Nanobody design against a SnoaL-like protein from Nocardiaceae

The target, a SnoaL-like domain-containing protein: MSEITHADVVYGVQTAIAMYTQALDTGRTDDIVATFGAEATSEIDGVGTFQGHDALQEVYAGMVPTAPQRHLVGNIVITSWTAGEAAATSDLVFLLRGENGWAVQLLGRYEDVLVRDGDAWLFRSRKLSLTM

The starting nanobody: EVQLQASGGGLVQPGGSLRLSCAASGITFSDYFVSWYRQAPGKQREVVATIFDDGKAFYQDSVEGRFTISRDMAKNTVYLQMNSLKPEDTAVYFCNALNLWLRGGRYWGQGTQVTVSS

A model of the two together, with the target as the first chain:
């Protein structure tokens, strides 16, 4: 198979989202930044908009977990795609472990654009909107 | 009950300065990301400056070098010092406290109008 299929795009997008999410929940800041292209933008509701790996490194270094947490991302919909670019939306449930167990801390939605770089898909833009 | 009280807006000439204040009760700002948003007529709200719970500050490109976000932990207050004001800075300014790590969620202050005109 020489051409990128829709299934290849779905797999690549889902992989990028999962890698970002697991890196965030384990405080692996370099791995978070690695899910972004070099000039990519992350827009984080309540925090700001940051472009480029240096800015992303700095902001995500301020978000290292201090307690057990999980970002669960689901309802991932590819809203448009080509062999080299995809747009996706998804829902976020953020859970934090407190003294009385796990609880939902935040709900949100991601709006993402990803670009293909070799065998990987990297965020060109990632926008988080919180629904409190 | 949590309350965020934003103040310090007003009318200034281009090149002038204002200092906005956001005082909190019911929460402790050291546990929160605190942001100043602004909303100009007909525009969406945008973040102009954020101070993290560890004290590190981040700025929108258009205000960096002119605006300074800071906090006074004894007064549980966050400030936005706005220097070299331009007509483009005209907006209603809001403070927002967001907790990503602890119970408490997200709180908004009332808006304070900043108008930059001659």
């Amino acid at each position: 198979m020489s051409e990128i299929t829709h299934a290849d795009v779905v797999y690549g997008v889902q992989t990028a989202i999962a890698m970002y999410t697991q890196a965030l929940d384990t405080g692996r800041t370099d791995d978070i930044v690695a899910t972004f292209g070099a000039e990519a933008t992350s827009e984080i509701d309540g925090v700001g908009t940051f472009q480029g790996h240096d800015a992303l490194q700095e902001v995500y270094a301020g978000m290292v977990p201090t307690a057990p947490q999980r970002h669960l991302v689901g309802n991932i919909v590819i809203t448009s795609w080509t062999a080299g670019e995809a747009a996706a939306t998804s829902d976020l449930v953020f859970l934090l472990r407190g003294e009385n167990g796990w609880a939902v801390q935040l709900l949100g939605r991601y709006e993402d654009v990803l670009v293909r770089d070799g065998d990987a898909w990297l965020f060109r833009s990632r926008k988080l909107s919180l629904t409190m | 009950e949590v309350q965020l009280q934003a103040s310090g807006g007003g009318l200034v000439q281009p090149g002038g300065s204002l200092r906005l204040s956001c005082a909190a009760s019911g929460i402790t700002f050291s546990d929160y990301f605190v942001s100043w948003y602004r909303q100009a007529p007909g525009k969406q709200r945008e973040v102009v400056a954020t101070i993290f719970d560890d004290g590190k500050a981040f700025y929108q490109d258009s205000v960096e070098g002119r605006f300074t976000i800071s906090r006074d932990m004894a007064k549980n207050t966050v400030y936005l010092q706005m220097n070299s004001l331009k007509p483009e800075d005209t907006a209603v300014y809001f403070c927002n406290a967001l907790n990503l790590w602890l119970r408490g969620g997200r709180y908004w202050g009332q808006g304070t109008q900043v108008t930059v005109s001659s």

The site combines a target stretch from I44 to F50, a helix bearing E58, V59 and G62 with M63 just beyond it, and further residues including Q69, F94, L96, V104 to L106, L130 and M132. The nanobody starts with CDR1, CDR2 and framework residues gathered around the target's G46 and V47, while CDR3 reaches M63, D45, L130 and M132. Numbering is sequential along each chain and follows no antibody scheme.

All structures and binding changes here come from computation, with nothing measured in the lab. Replacements are always in the nanobody, and each mutant is built on and compared with the working design, the best so far.

The predicted binding outcome for T50→G in CDR2 is a large loss. The threonine hydrogen-bonds to the backbone of target V47 and packs against that residue. Glycine has no side chain for either job, a likely reason the mutant finds no reliable pose.

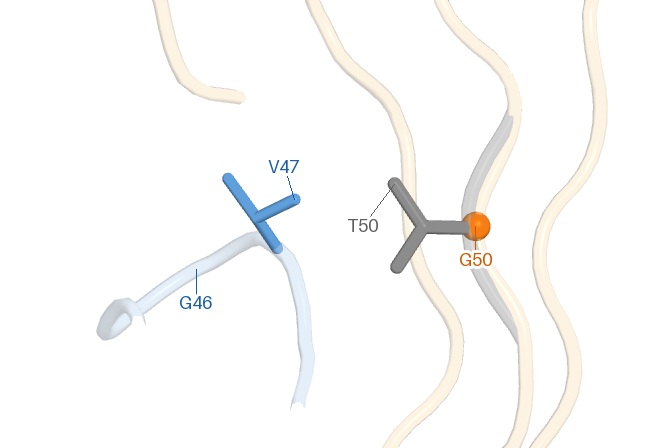
T50→G laid onto the working design's pose near target G46 and V47, with the old side chain gray, the new one orange and target residues blue. These views use one predicted model apiece and draw its polar contacts as dashes; some don't hold up in repeat predictions, and the text doesn't count them.

With L100→F in CDR3, the binder is predicted to be much tighter. Leucine only grazes target F94 and L106, whereas phenylalanine packs against V47, L106 and L130, apparently filling a hydrophobic space. Nearby, the binder's L98 picks up target M132, and its W101 gains packing on F94 and a hydrogen bond to Q69. This mutant becomes the working design.

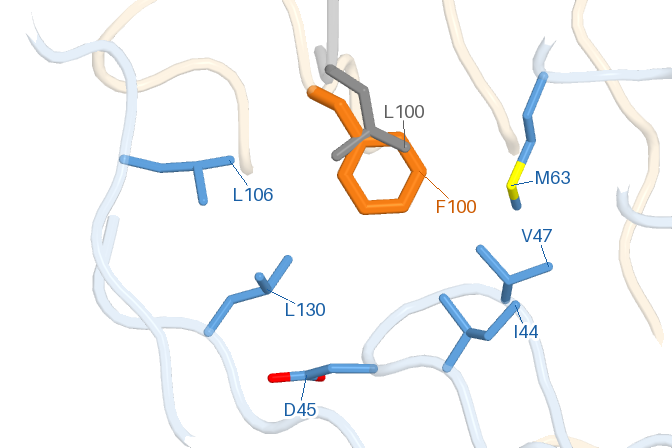
L100→F among target I44, D45, V47, M63, L106 and L130.

For F33→Y in CDR1, modelled binding falls below the working design. Phenylalanine rests on target V47 and M63, but tyrosine keeps only V47. In this setting the added hydroxyl finds no partner, which may leave the lost packing uncompensated.

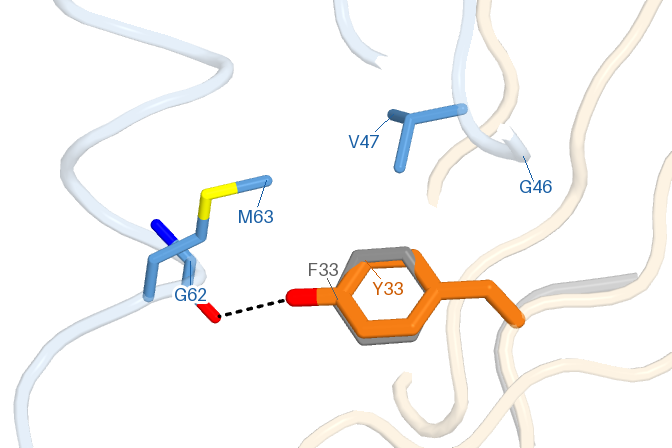
F33→Y beside target G46, V47, G62 and M63.

With R103→G in CDR3, predicted affinity decreases sharply. Arginine hydrogen-bonds to the backbone of target V104, while glycine makes no lasting contact. The binder's W101 also loses its bond to Q69 and its packing on L96, suggesting that the arginine helps position the loop.

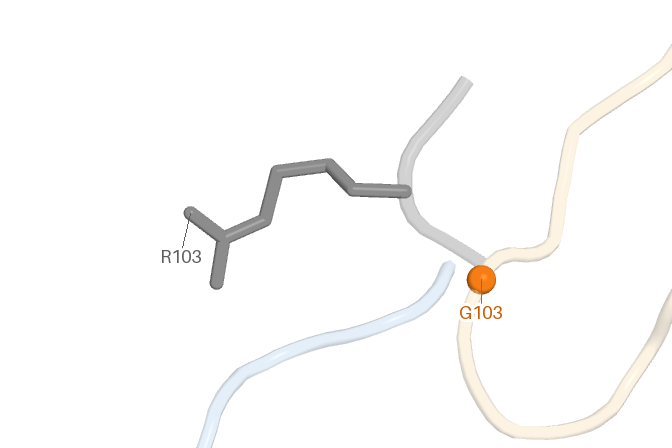
R103→G, with the old binder laid onto the new pose and no target residue close enough to draw.

In silico, L98→P in CDR3 should lower affinity greatly. Leucine lies against target G46, L130 and M132, and the proline mutant has no dependable pose. Proline shortens the side chain and restricts the backbone, either of which could unsettle the base of the loop.

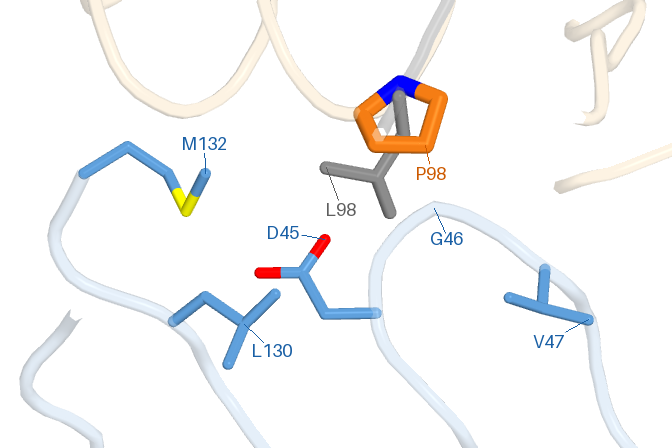
L98→P laid onto the working design's pose near target D45, G46, V47, L130 and M132.

The computed outcome for F33→Y/L98→G/F100→L is a large loss, again without a trustworthy pose. The original binder residues together cover target G46, V47, M63, L106, L130 and M132. The changes at 33 and 100 each install the less favored residue from an earlier comparison, and glycine removes more hydrophobic surface, but their shares cannot be separated.

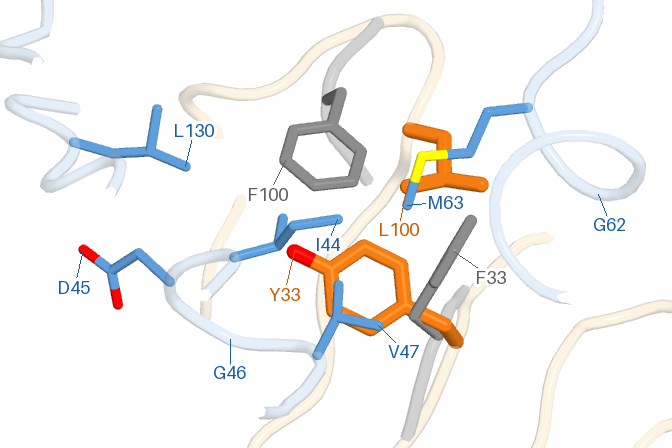
F100→L and F33→Y laid onto the working design's pose near target I44 to V47, G62, M63 and L130.

L102→I in CDR3 leaves the binder predicted to be about on par with the working design. Both side chains merely brush target Q105 and M132, so the change in branching probably has little to disturb. Leucine stays.

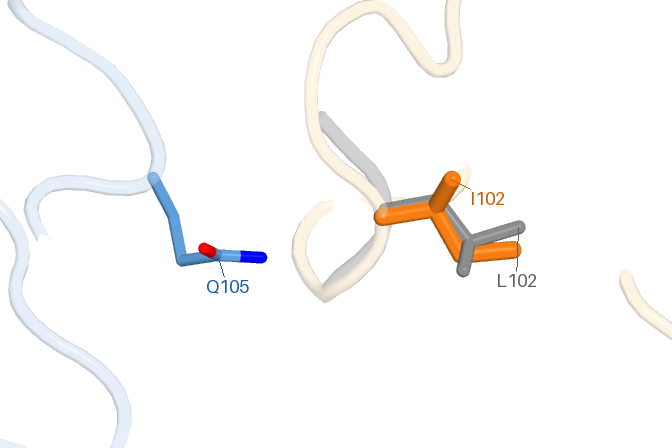
L102→I next to target Q105.

For F100→Y, the modelled result is a loss in binding. The ring keeps target L130 and reaches I44, but gives up V47 and L106. A hydroxyl seems poorly suited to these nonpolar surroundings, where it makes no hydrogen bond.

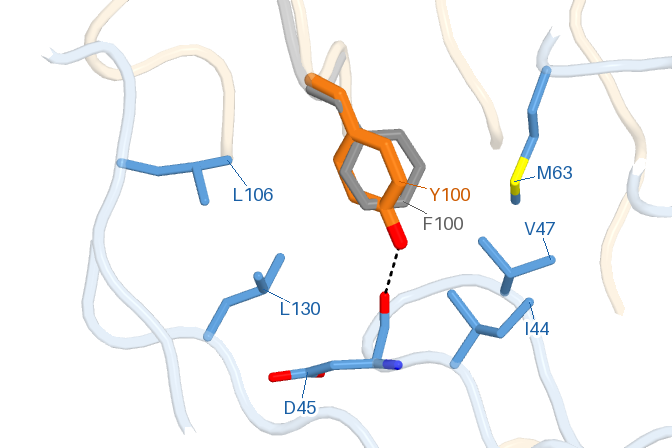
F100→Y among target I44, D45, V47, M63, L106 and L130.

With F58→L in CDR2, affinity is expected to drop steeply. Leucine touches the same target residues as phenylalanine, F50, E58 and V59, so the contacts alone do not explain the result. A broad, flat ring may simply fit this patch more closely.

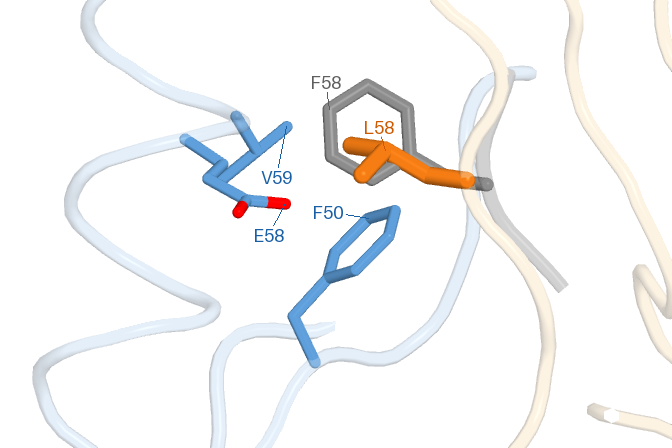
F58→L against target F50, E58 and V59.

In silico, D53→P in CDR2 should raise affinity. Neither residue holds a contact with the target, so any explanation is indirect. Proline may stiffen the loop, or removing a negative charge may help near an acidic target. The replacement joins F100 in the working design.

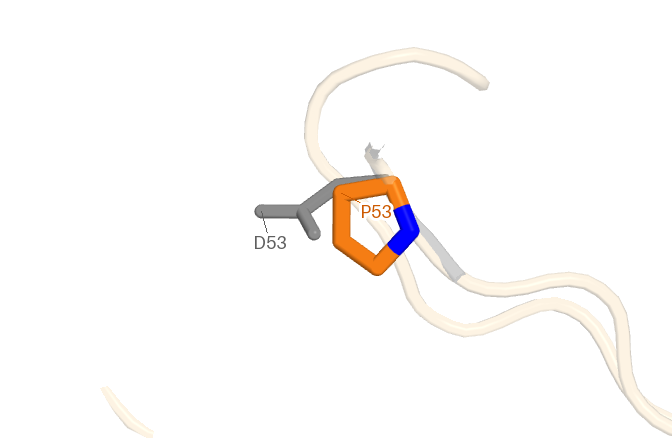
D53→P, with no target residue close enough to draw.

The predicted outcome for W101→F in CDR3 is a loss. Phenylalanine still packs on target F94 and L96, but lacks the indole NH with which tryptophan can hydrogen-bond to Q69. The binder's F100 also loses L106, and the backbone of its R103 lets go of Q105, so the effect seems to spread along the loop.

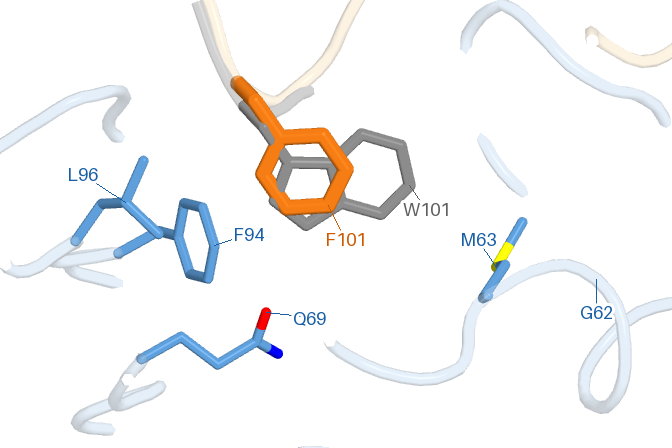
W101→F near target G62, M63, Q69, F94 and L96.

With F52→V/F58→I/R103→K, the binder is predicted to be much looser, and no convincing pose emerges. Beforehand, the binder's F52 covers target V47, V59 and G62, its F58 covers F50, E58 and V59, and its R103 bonds to V104 and Q105. Losing the ring at 58 echoes the leucine mutant, though no single replacement can be blamed.

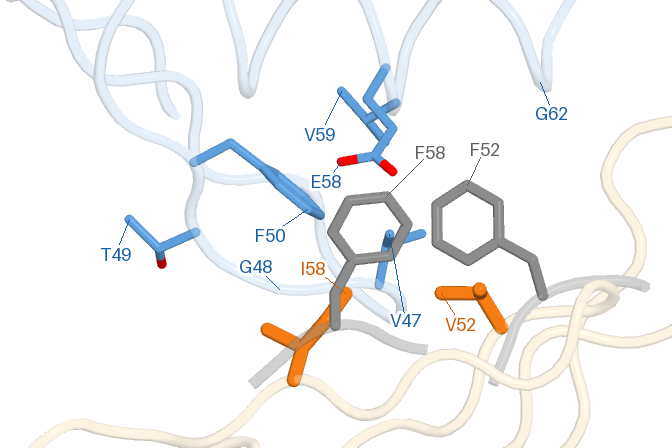
F58→I and F52→V near target V47 to F50, E58, V59 and G62.

For F100→W/W101→T/R106→Y, all in CDR3, computed binding falls far below the working design. W100 sits on target M63 and F94 instead of V47, L106 and L130. T101 trades the tryptophan's contacts for a backbone bond to Q105. Y106 keeps M132, but the salt bridge to D45 becomes a neutral hydrogen bond. Elsewhere the binder gains packing on F50 and L96 while losing other contacts, including the bond to V104, which suggests a rearranged and poorer fit.

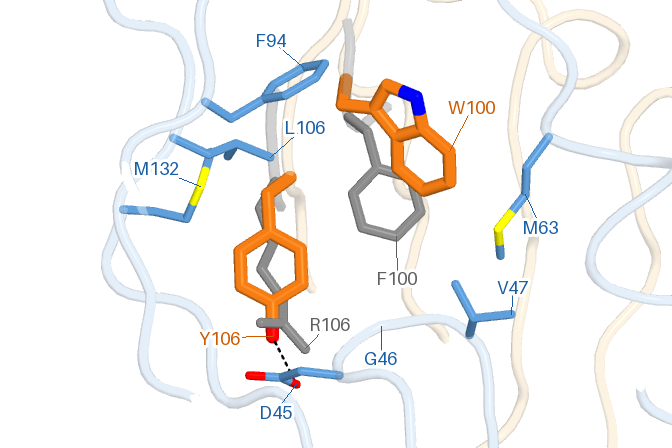
F100→W and R106→Y among target D45 to V47, M63, F94, L106 and M132.

With F33→L/L98→V/R103→K, predicted affinity decreases greatly. L33 holds neither target V47 nor M63, V98 touches M132 instead of G46 and L130, and K103 only skims Q105, without the bond to V104. The binder's F100 and L102 form new backbone bonds to Q105, and F100 reaches M132, but these apparently cannot make up for the combined losses.

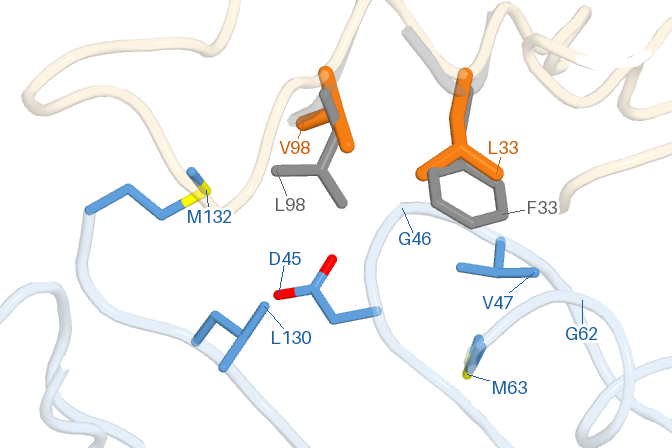
L98→V and F33→L near target D45 to V47, G62, M63, L130 and M132.

In silico, F58→Y/L98→K/R106→W should lower affinity substantially. Y58 leaves target E58 and V59 for the V47 to F50 strand, bonding to the backbone of T49. K98 bonds to the G46 backbone but loses L130, and W106 packs on L130 and M132 without the D45 salt bridge. The binder's F100 and W101 lose L130 and F94 respectively. The new hydrogen bonds seem a poor exchange for the original packing and charge pairing.

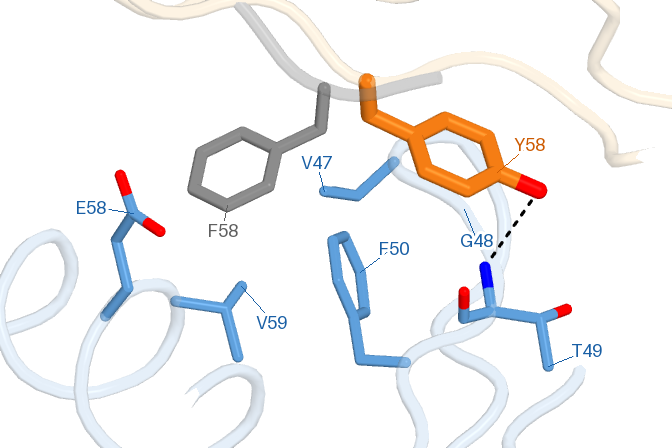
F58→Y beside target V47 to F50, E58 and V59.

The predicted outcome for F33→Y/F52→N/L102→E is a gain. This time Y33 keeps both target V47 and M63 and hydrogen-bonds to the backbone of G62. N52 gives up the phenylalanine's packing and only grazes G62, while E102 stays at the fringe near Q105. Since tyrosine alone was unfavorable earlier, the smaller residue at 52 may make room for its hydroxyl, although P53 is also new since then and no replacement is isolated. All three enter the working design.

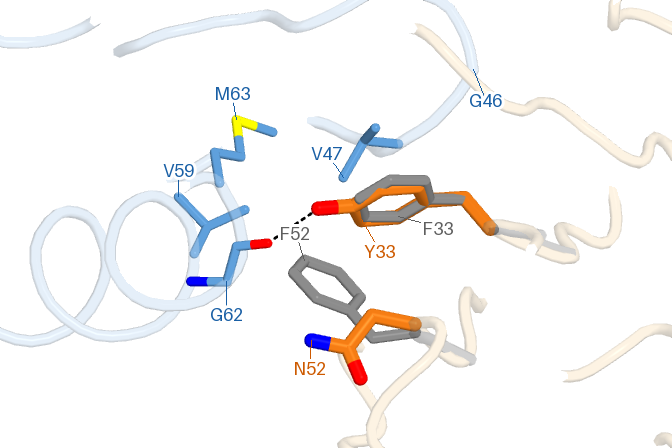
F33→Y and F52→N near target G46, V47, V59, G62 and M63.

With Y33→H/F58→W/G104→Y, the binder is predicted to be far looser. H33 retains only target V47, losing M63 and the G62 bond. W58, like tyrosine before it, leaves E58 and V59 and bonds to the T49 backbone. Y104, in CDR3, hardly reaches M132. The binder's F100 and W101 again lose L130 and F94, hinting that a bulkier residue at 58 shifts the whole pose, though both mutants carry other changes.

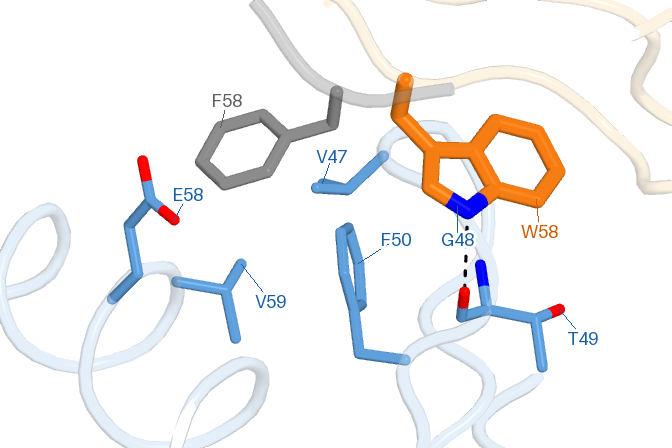
F58→W beside target V47 to F50, E58 and V59.

The best design carries F33→Y/F52→N/D53→P/L100→F/L102→E. It has a confidently modelled interface and is predicted to bind far better than the starting nanobody.

Its sequence: EVQLQASGGGLVQPGGSLRLSCAASGITFSDYYVSWYRQAPGKQREVVATINPDGKAFYQDSVEGRFTISRDMAKNTVYLQMNSLKPEDTAVYFCNALNFWERGGRYWGQGTQVTVSS

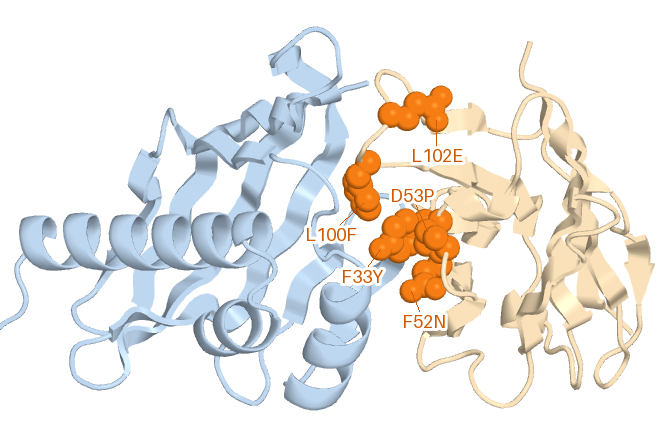
The final complex, with the target pale blue, the binder pale orange and side chains that differ from the start as orange spheres.

The predictions favor a binder that surrounds target G46 and V47 with packing and backbone hydrogen bonds. Threonine at binder position 50 does both, supported by S35, Y37 and the binder's own V47, which were never varied. On the hydrophobic surface, the preference is for leucine at 98 against target L130, phenylalanine at 100 against V47 and L130, and tryptophan at 101 against F94 and L96 with its bond to Q69. Phenylalanine at 58 best suits target F50, E58 and V59.

They also favor arginine at binder position 103 for the target's V104 backbone, and at 106 for D45, though 106 was only changed alongside other positions. Position 33 appears to need a ring that reaches M63, with tyrosine favored only in the company of N52, P53 and E102. Proline is preferred to aspartate at 53, and 102 looks tolerant. The changes to avoid are glycine at 50 or 103, proline at 98, leucine at 58, leucine or tyrosine at 100, phenylalanine at 101, and combinations that buy new hydrogen bonds at the cost of the established hydrophobic packing.